The target was HypA, a nickel metallochaperone involved in hydrogenase maturation, from Candidatus Desantisbacteria; the sequence used may be just one domain of it.

Target sequence: MHEIGIAKGILKKALELATSSKKSKKVIKIKVKAGIGEMIIGDSLQFAFSRLAKGTAAAGAEIELEEFEGVGISIESVELEE

The starting binder was an antibody Fv: VH: QVQLVQSGAEVKKPGSSVKVSCKASGGSFSKSLISWVRQAPGQGLEWMGWINTSNGRTNYAQKFQGRVIITADESSNTAYMELNSLKSEDTAVYYCAKHQLENDGFHDYYHTLALDIWGQGTMVTVSS VL: DIVLTQTPLSLPVSLGDQASISCRSSQSLKHSNGNDLLHWYLQKPGQSPKLLIYKVSNRFSGVPDRFSGSGSGTDFTLKISRVEAEDLGVYFCSQLLRRLRTTFGAGTKLELK

Computed backbone of the complex, before any changes:
């Protein structure tokens, strides 16, 4: 599944950002910007992410997907629980 | 410098299929957006669809949905366009072309722009 | 789908003339980032199309400065200040704004009188 590979990359990066904050905080929301040329299905991405994130600091985190006329995927922000 | 080299001309009967190849040379085919565009004799340009070579995903023009299959083989730097159920009105030159990608210098994504590199074209003639 | 209407469809010229080609879009081509995603190609006889101008006014590498593009929103113009023999052929405008779905104008044939 195309979205599984993307979700793995998002999870890895989000956990890196969460640990670099020097706080053991839970990831709540991940804002992702993705080109339409990636052909990402938002619900499939969320589903794949939720399964991969079980047992991590990102368990239950919401993926907020913003699309644009292009290619590529970037994490724009990670919201952490206080 | 990337060049796109297409397979040779084909003569087909109505109802058959054709598969045209488009090989990239002088550079990488990975992380590219490749469109297929056709031109019937004496006519304008008609976009058929594109493929994202990094993930194999495609988007087809509605007119060709269900008849066109665009694929890519990253290991051979080759994209393919297959058109099924051929009719005489499918007689055309078929081009592959690569989109420009523009980065803002800050993010890991690219805006997609014009077709800057075109293959030489492949004539497909459909006649009985 | 976004329809591009080119005028004229045929443009007879003498060498050295100024030429002007219009492309009108059925919808605004302005992207939310402020750019208009309108491009121009030239197809010389017996050749593949070649990119001339992207994003309205940016000349592609190797394109002479006698070519210029202008316009915004729905109305766009390609100008050639002094037509040379190598400029003869068919000019197409193109867009890919929504969902990266490309459409082309019908073309304008630049030809000798």
């Amino acid at each position: 599944m195309h979205e599984i590979g993307i979700a793995k990359g998002i999870l890895k990066k989000a956990l890196e950002l969460a640990t670099s904050s020097k706080k053991s905080k839970k990831v709540i929301k991940i804002k992702v910007k993705a080109g339409i040329g990636e052909m990402i299905i938002g619900d499939s991405l969320q589903f794949a992410f939720s399964r991969l994130a079980k047992g991590t600091a990102a368990a239950g985190a919401e993926i907020e997907l913003e699309e644009f006329e292009g290619v590529g995927i970037s994490i724009e922000s990670v919201e952490l629980e206080e | 410098q990337v060049q796109l080299v297409q397979s040779g001309a084909e003569v087909k009967k109505p109802g058959s299929s054709v598969k045209v190849s488009c090989k990239a040379s002088g550079g990488s085919f990975s992380k590219s957006l490749i469109s297929w565009v056709r031109q019937a004799p004496g006519q304008g340009l008609e976009w058929m669809g594109w493929i994202n070579t990094s993930n194999g995903r495609t988007n087809y023009a509605q007119k060709f949905q269900g008849r066109v299959i665009i694929t890519a083989d990253e290991s051979s730097n080759t994209a393919y366009m297959e058109l099924n159920s051929l009719k005489s009105e499918d007689t055309a030159v078929y081009y592959c072309a690569k989109h420009q990608l523009e980065n803002d210098g800050f993010h890991d994504y690219y805006h997609t722009l014009a077709l800057d590199i075109w293959g030489q074209g492949t004539m497909v003639t459909v006649s009985s | 789908d976004i329809v591009l209407t080119q005028t004229p469809l045929s443009l007879p010229v003498s060498l050295g003339d100024q030429a002007s080609i219009s492309c009108r879009s059925s919808q605004s081509l302005k992207h939310s980032n402020g750019n208009d995603l309108l491009h121009w190609y030239l197809q010389k006889p017996g050749q593949s199309p070649k990119l001339l101008i992207y994003k309205v006014s940016n000349r592609f590498s190797g394109v002479p400065d006698r070519f210029s593009g202008s316009g915004s929103g729905t109305d766009f113009t390609l100008k050639i200040s002094r037509v040379e023999a190598e400029d003869l052929g068919v000019y197409f405008c193109s867009q890919l704004l929504r969902r990266l779905r490309t459409t082309f104008g019908a073309g304008t044939k630049l030809e000798l009188k």

The site centred on a target loop, Glu69 to Gly72, and the strand residues around it, including Lys33, Phe68 and Ser74. Beside these lay a largely helical patch formed by His2 and Ile36 to Met39. CDR-H3 ran along the loop, CDR-H2 covered the patch, and the light chain approached Glu69 and Ile36. Numbering is sequential along each chain, not by an antibody scheme.

All structures and changes in binding here were computed, not measured. Each variant was built on and compared with the baseline, the best design up to that point.

## Heavy Asn52 and Tyr110

The first variant combined heavy asparagine 52 to tyrosine with heavy tyrosine 110 to phenylalanine. Asn52, in CDR-H2, hydrogen-bonded to the backbone of target Gly37. Tyr110, in CDR-H3, lay against target Val71 and made a main-chain hydrogen bond with it.

Carrying both, the binder was predicted to attach about as firmly as before, so neither was kept. Phe110 preserved the Val71 contacts. Tyr52 gave up the Gly37 bond but rested on target Gly37, Glu38 and Val71 and hydrogen-bonded to Glu38. Heavy Asn55 lost contacts with target His2 and Glu38, so gains and losses may have cancelled.

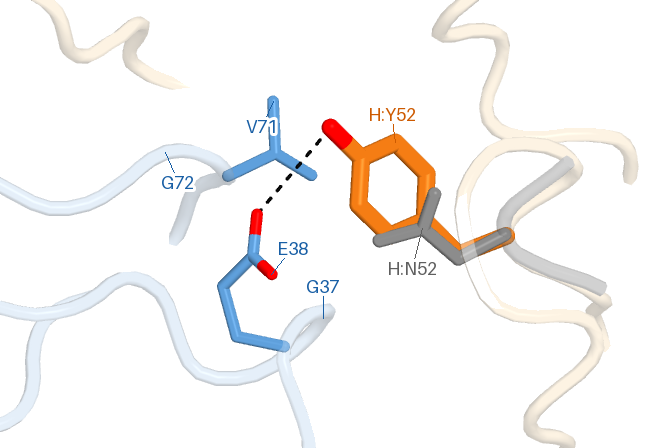
Heavy asparagine 52 to tyrosine near target Gly37, Glu38 and Val71, with the old side chain gray, the new one orange and the target blue. Each close-up shows one of several predicted models, with close polar atoms joined by dashes; the text follows the consensus of the predictions, so the two can differ.

## Heavy Leu33

Heavy Leu33, in CDR-H1, only grazed target Val71, and was changed to proline.

This hurt predicted binding and was discarded. The complex could not be modelled reliably, but proline restricts the backbone and removes its amide hydrogen, which may have disturbed the loop.

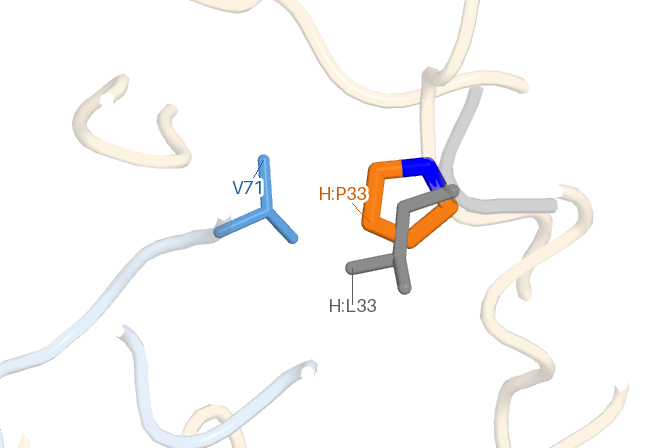
Heavy leucine 33 to proline beside target Val71.

## Heavy Asn52 and Tyr109

Next, heavy asparagine 52 to aspartate was paired with heavy tyrosine 109 to glutamate. Asn52 held the backbone of target Gly37, while Tyr109, in CDR-H3, covered target Lys33, Phe68, Gly72 and Ser74.

The variant was predicted to bind far less strongly than the baseline, with no dependable pose, and was dropped. Two new negative charges may have been poorly suited to a site already rich in glutamate, though neither substitution could be blamed alone.

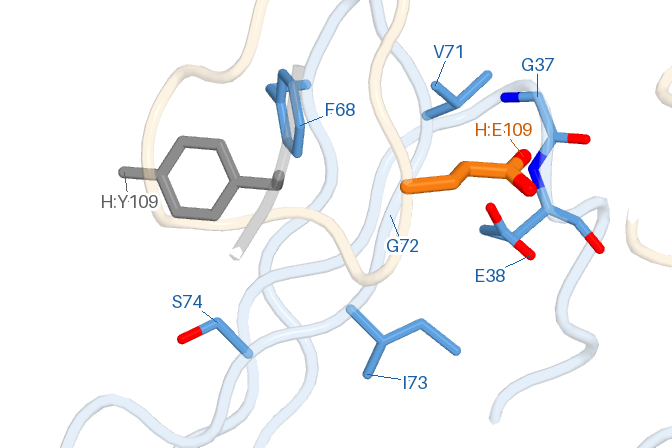
Heavy tyrosine 109 to glutamate, laid onto the baseline pose near target Phe68, Gly72 and Ser74.

## Light Arg98

Light arginine 98 to threonine altered a CDR-L3 residue that just brushed target Glu69.

With threonine introduced, predicted binding stayed about the same, and the baseline stood. Thr98 made no consistent target contact. The arginine had apparently contributed little, despite the nearby acid.

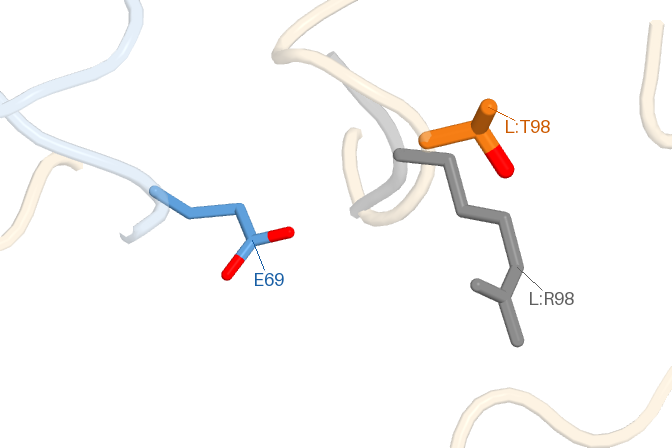
Light arginine 98 to threonine near target Glu69.

## Heavy Tyr110

Heavy tyrosine 110 to isoleucine replaced the ring lying against target Val71, at the residue that paired with Val71's main chain.

Modelled binding dropped, and the tyrosine stayed. No trustworthy pose emerged. Isoleucine branches right beside the backbone, which might have interfered with the local conformation needed for that pairing.

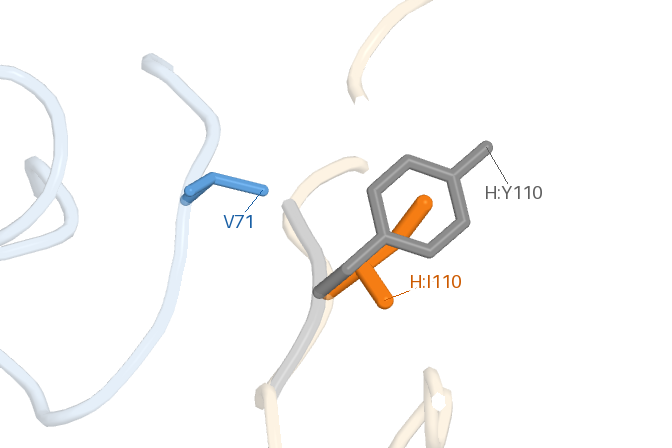
Heavy tyrosine 110 to isoleucine beside target Val71.

## Heavy Arg57

Heavy arginine 57 to glycine removed a CDR-H2 side chain that rested on target His2 and Met39 and formed a salt bridge with target Glu3.

The binder was expected to attach with roughly equal firmness, and the substitution was not adopted. Gly57 scarcely reached Met39. Heavy Asn55 lost contacts with target His2 and Glu38 but found the backbone of Gly37. The salt bridge seemed dispensable, as solvent-exposed ion pairs often are.

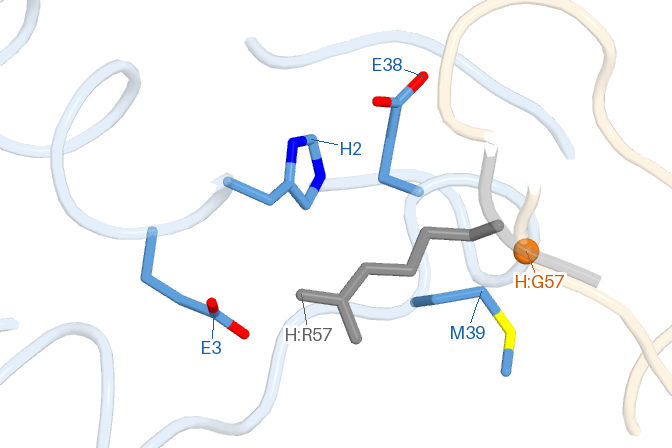
Heavy arginine 57 to glycine near target His2, Glu3 and Met39.

## Heavy Leu33

Heavy leucine 33 to glutamate put an acid at the position that lightly touched target Val71.

This badly hurt predicted binding, left the pose uncertain and was rejected. A carboxylate beside a valine would probably shed water without finding a partner. Together with the proline result, it suggested that Leu33 mattered more than its slight contact implied.

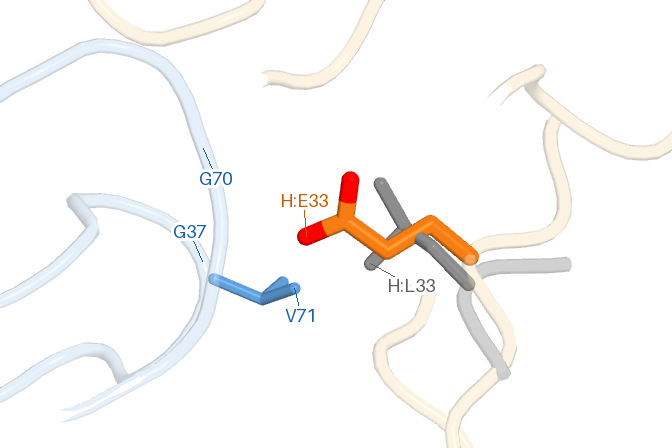
Heavy leucine 33 to glutamate near target Gly37, Gly70 and Val71.

## Heavy Tyr109

Heavy tyrosine 109 to leucine exchanged the ring covering target Lys33, Phe68, Gly72 and Ser74 for an aliphatic side chain.

The variant appeared in the models to bind more strongly, and it became the baseline. Leu109 kept those contacts and also reached target Ile73. The compact hydrophobic group probably settled more closely against the strand than the flat ring had.

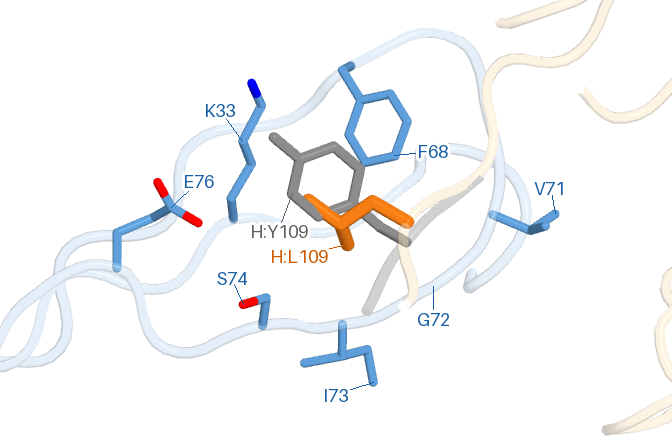
Heavy tyrosine 109 to leucine among target Lys33, Phe68, Gly72, Ile73 and Ser74.

## Heavy Tyr110

Heavy tyrosine 110 to glycine stripped the side chain from the residue paired with target Val71.

With glycine there, predicted binding weakened sharply, and the baseline was retained. The pose was unreliable. Glycine can make the same main-chain bond in principle, so the likelier trouble was a CDR-H3 too flexible to present it.

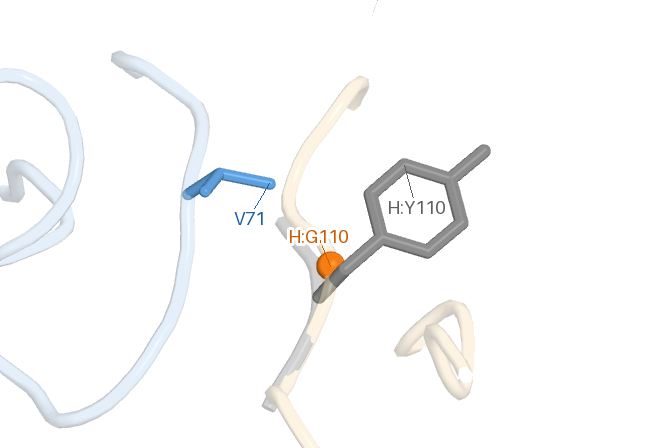
Heavy tyrosine 110 to glycine beside target Val71.

## Heavy Asn52

Heavy asparagine 52 to serine shortened the side chain that hydrogen-bonded to the backbone of target Gly37.

Computed binding fell, so Asn52 remained. Ser52 still made the bond, and the contacts therefore offered no explanation for the loss.

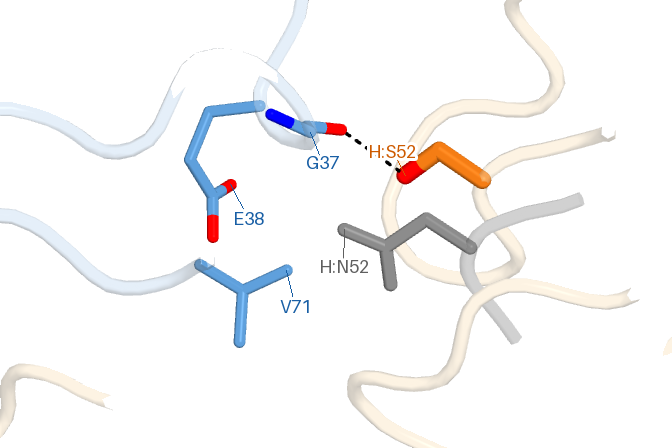
Heavy asparagine 52 to serine near target Gly37, Glu38 and Val71.

## Heavy Leu109

Heavy leucine 109 to alanine trimmed the side chain spanning target Lys33, Phe68 and Gly72 to Ser74.

The binder was predicted to attach less firmly, and leucine was kept. Ala109 touched only Phe68, and heavy Tyr110 no longer leaned on target Val71. Heavy Asp104 gained a salt bridge with target Lys33, and heavy Phe106 met target Lys33 and Glu76, but these apparently could not replace the leucine's packing.

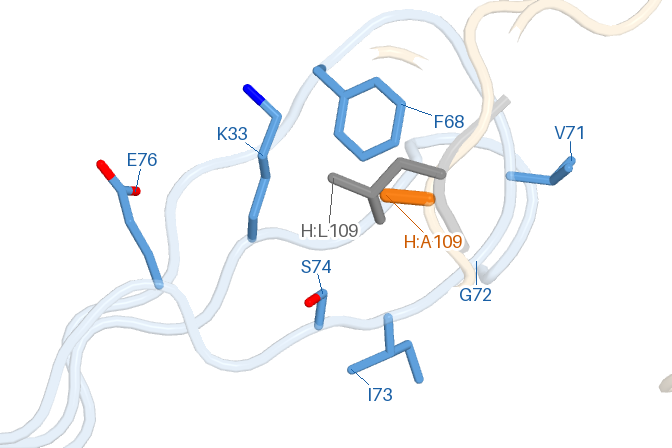
Heavy leucine 109 to alanine among target Lys33, Phe68, Ile73 and Ser74.

## Heavy Leu109

Heavy leucine 109 to glycine removed the side chain altogether from its seat by target Phe68 and Ile73.

This was very damaging to predicted binding and went no further. No pose could be trusted. The decline from leucine through alanine to glycine suggested that the surface needed hydrophobic cover, with glycine perhaps loosening the loop as well.

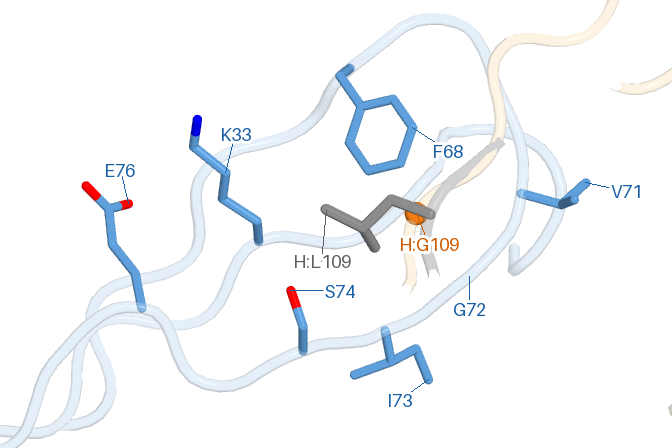
Heavy leucine 109 to glycine among target Lys33, Phe68, Ile73 and Ser74.

## Heavy Thr112

Heavy Thr112, in CDR-H3, made a main-chain hydrogen bond with target Glu69, and was changed to valine.

The variant was modelled as binding more strongly than the baseline and replaced it. Val112 kept the bond and added packing against target Gly70. Valine has nearly threonine's shape, with a methyl for the hydroxyl, and probably suited the close approach that a glycine allows.

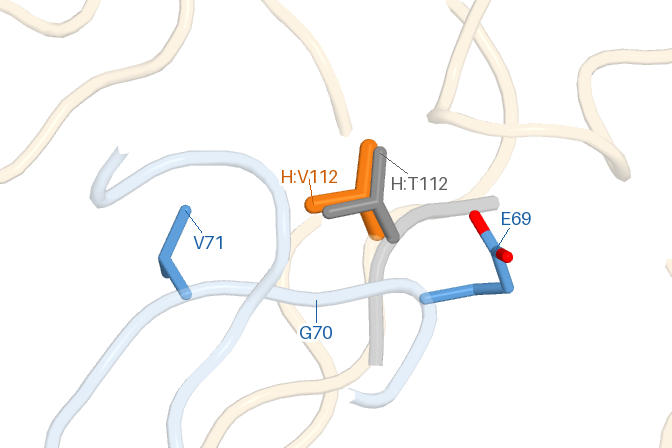
Heavy threonine 112 to valine beside target Glu69, Gly70 and Val71.

## Light Leu100

Light leucine 100 to phenylalanine enlarged a CDR-L3 residue that sat against target Ile36, Glu69 and Gly70, with a backbone hydrogen bond to Glu69.

With the ring introduced, predicted binding weakened, and it was not carried forward. Phe100 additionally reached target Gly37, and heavy Val112 met target Val71. However, the backbone bond disappeared, as did a salt bridge from light Arg99 to target Glu67. The extra bulk may have nudged CDR-L3 out of position.

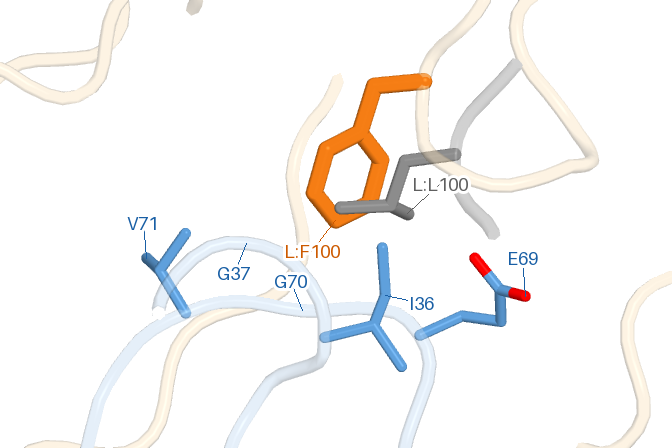
Light leucine 100 to phenylalanine among target Ile36, Gly37, Glu69 and Gly70.

## Heavy Tyr110

Heavy tyrosine 110 to lysine changed a residue whose only clear contact in this baseline was its main-chain bond with target Val71.

Predicted binding stayed about level, and the tyrosine was left in place. Lys110 made the same bond. Since lysine and phenylalanine were tolerated while isoleucine and glycine were not, the position seemed to need a substantial side chain unbranched at the beta carbon, aromatic or otherwise.

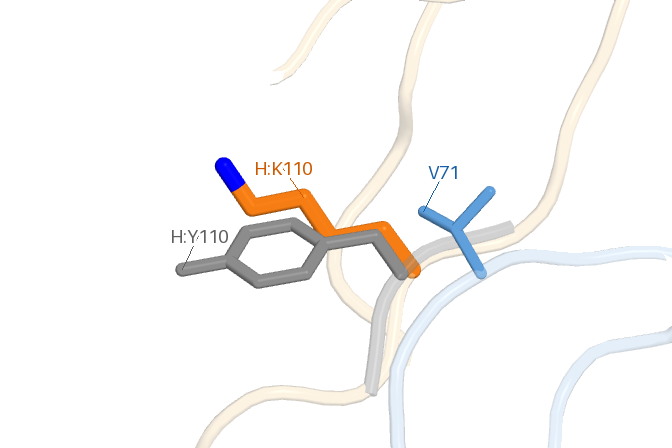
Heavy tyrosine 110 to lysine beside target Val71.

## Heavy Arg57

Heavy arginine 57 to tryptophan put a large ring where the arginine lay on target His2 and Met39 and paired with Glu3.

The binder was expected to attach less firmly, so the baseline held. Trp57 kept the packing without the salt bridge. Heavy Asn55 lost target His2 and its bond to the Glu38 backbone, and light Arg99 lost target Glu67. Because glycine had been tolerated, disruption by the ring was a likelier cause than the missing charge.

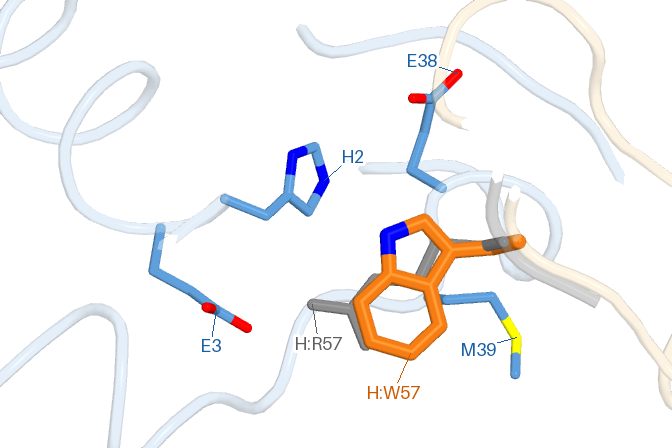
Heavy arginine 57 to tryptophan near target His2, Glu3, Glu38 and Met39.

## Heavy Arg57 and Thr58

Heavy arginine 57 to lysine came together with heavy threonine 58 to alanine. Arg57 contacted target His2, Glu3 and Met39, while its CDR-H2 neighbour Thr58 only skimmed Met39.

The pair helped predicted binding, and both entered the baseline. Lys57 still lay on His2 and Met39 but made no bridge to Glu3, and Ala58 remained marginal. The contacts did not account for the gain, and neither substitution could be credited separately.

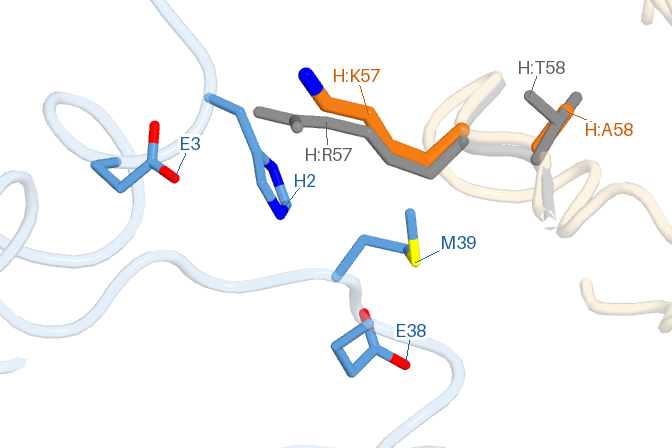
Heavy arginine 57 to lysine and threonine 58 to alanine near target His2, Glu3 and Met39.

## Light His31

Light histidine 31 to asparagine changed a CDR-L1 residue that by now made only glancing contact with target Glu69.

The variant was predicted to bind more strongly and became the baseline. Asn31 and light Leu97 both settled against Glu69, and heavy Val112 regained a main-chain bond with it that had lapsed. Light Arg99 and Leu100 lost their backbone bonds to Glu69, and heavy Asn55 lost a bond to target Glu38. The smaller amide may have let Glu69 seat better between the chains.

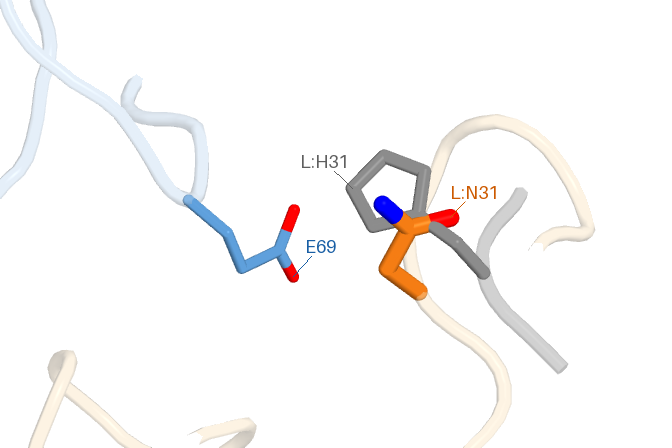
Light histidine 31 to asparagine beside target Glu69.

## The resulting design

The best design overall carried heavy Lys57, Ala58, Leu109 and Val112, together with light Asn31. It was predicted to bind far better than the starting Fv, and its interface was modelled with confidence.

Final sequence: VH: QVQLVQSGAEVKKPGSSVKVSCKASGGSFSKSLISWVRQAPGQGLEWMGWINTSNGKANYAQKFQGRVIITADESSNTAYMELNSLKSEDTAVYYCAKHQLENDGFHDLYHVLALDIWGQGTMVTVSS VL: DIVLTQTPLSLPVSLGDQASISCRSSQSLKNSNGNDLLHWYLQKPGQSPKLLIYKVSNRFSGVPDRFSGSGSGTDFTLKISRVEAEDLGVYFCSQLLRRLRTTFGAGTKLELK

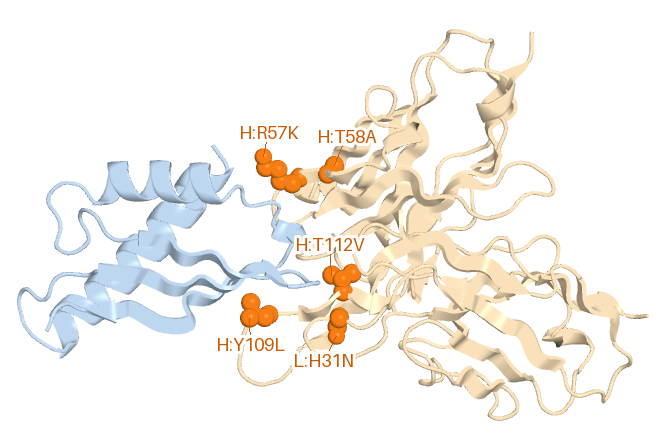
The final complex, with the target pale blue, the binder pale orange and the side chains that differ from the start as orange spheres.

## What this target wanted

The predictions favored a CDR-H3 that paired its main chain with the target loop, heavy 110 with Val71 and heavy 112 with Glu69. Leucine was best at heavy 109, covering target Phe68 and Ile73, and valine at heavy 112 fitted against target Gly70. Heavy 110 accepted long or aromatic side chains unbranched at the beta carbon.

In CDR-H2, the models favored keeping Asn52 on the backbone of target Gly37, with Trp50 and Asn55 also covering that patch. Lysine at heavy 57, paired with alanine at 58, served well over target His2 and Met39, and a salt bridge to Glu3 was unnecessary. In the light chain, they preferred asparagine at 31 beside target Glu69 and leucine at 100 on Ile36, next to Arg99 and its bridge to target Glu67.

The predictions argued against small residues at heavy 109, glycine or isoleucine at heavy 110, serine at heavy 52, proline or glutamate at heavy 33, and acids placed together at heavy 52 and 109. They also disfavored bulky rings at heavy 57 and light 100, where added size came at the expense of neighbouring hydrogen bonds and salt bridges.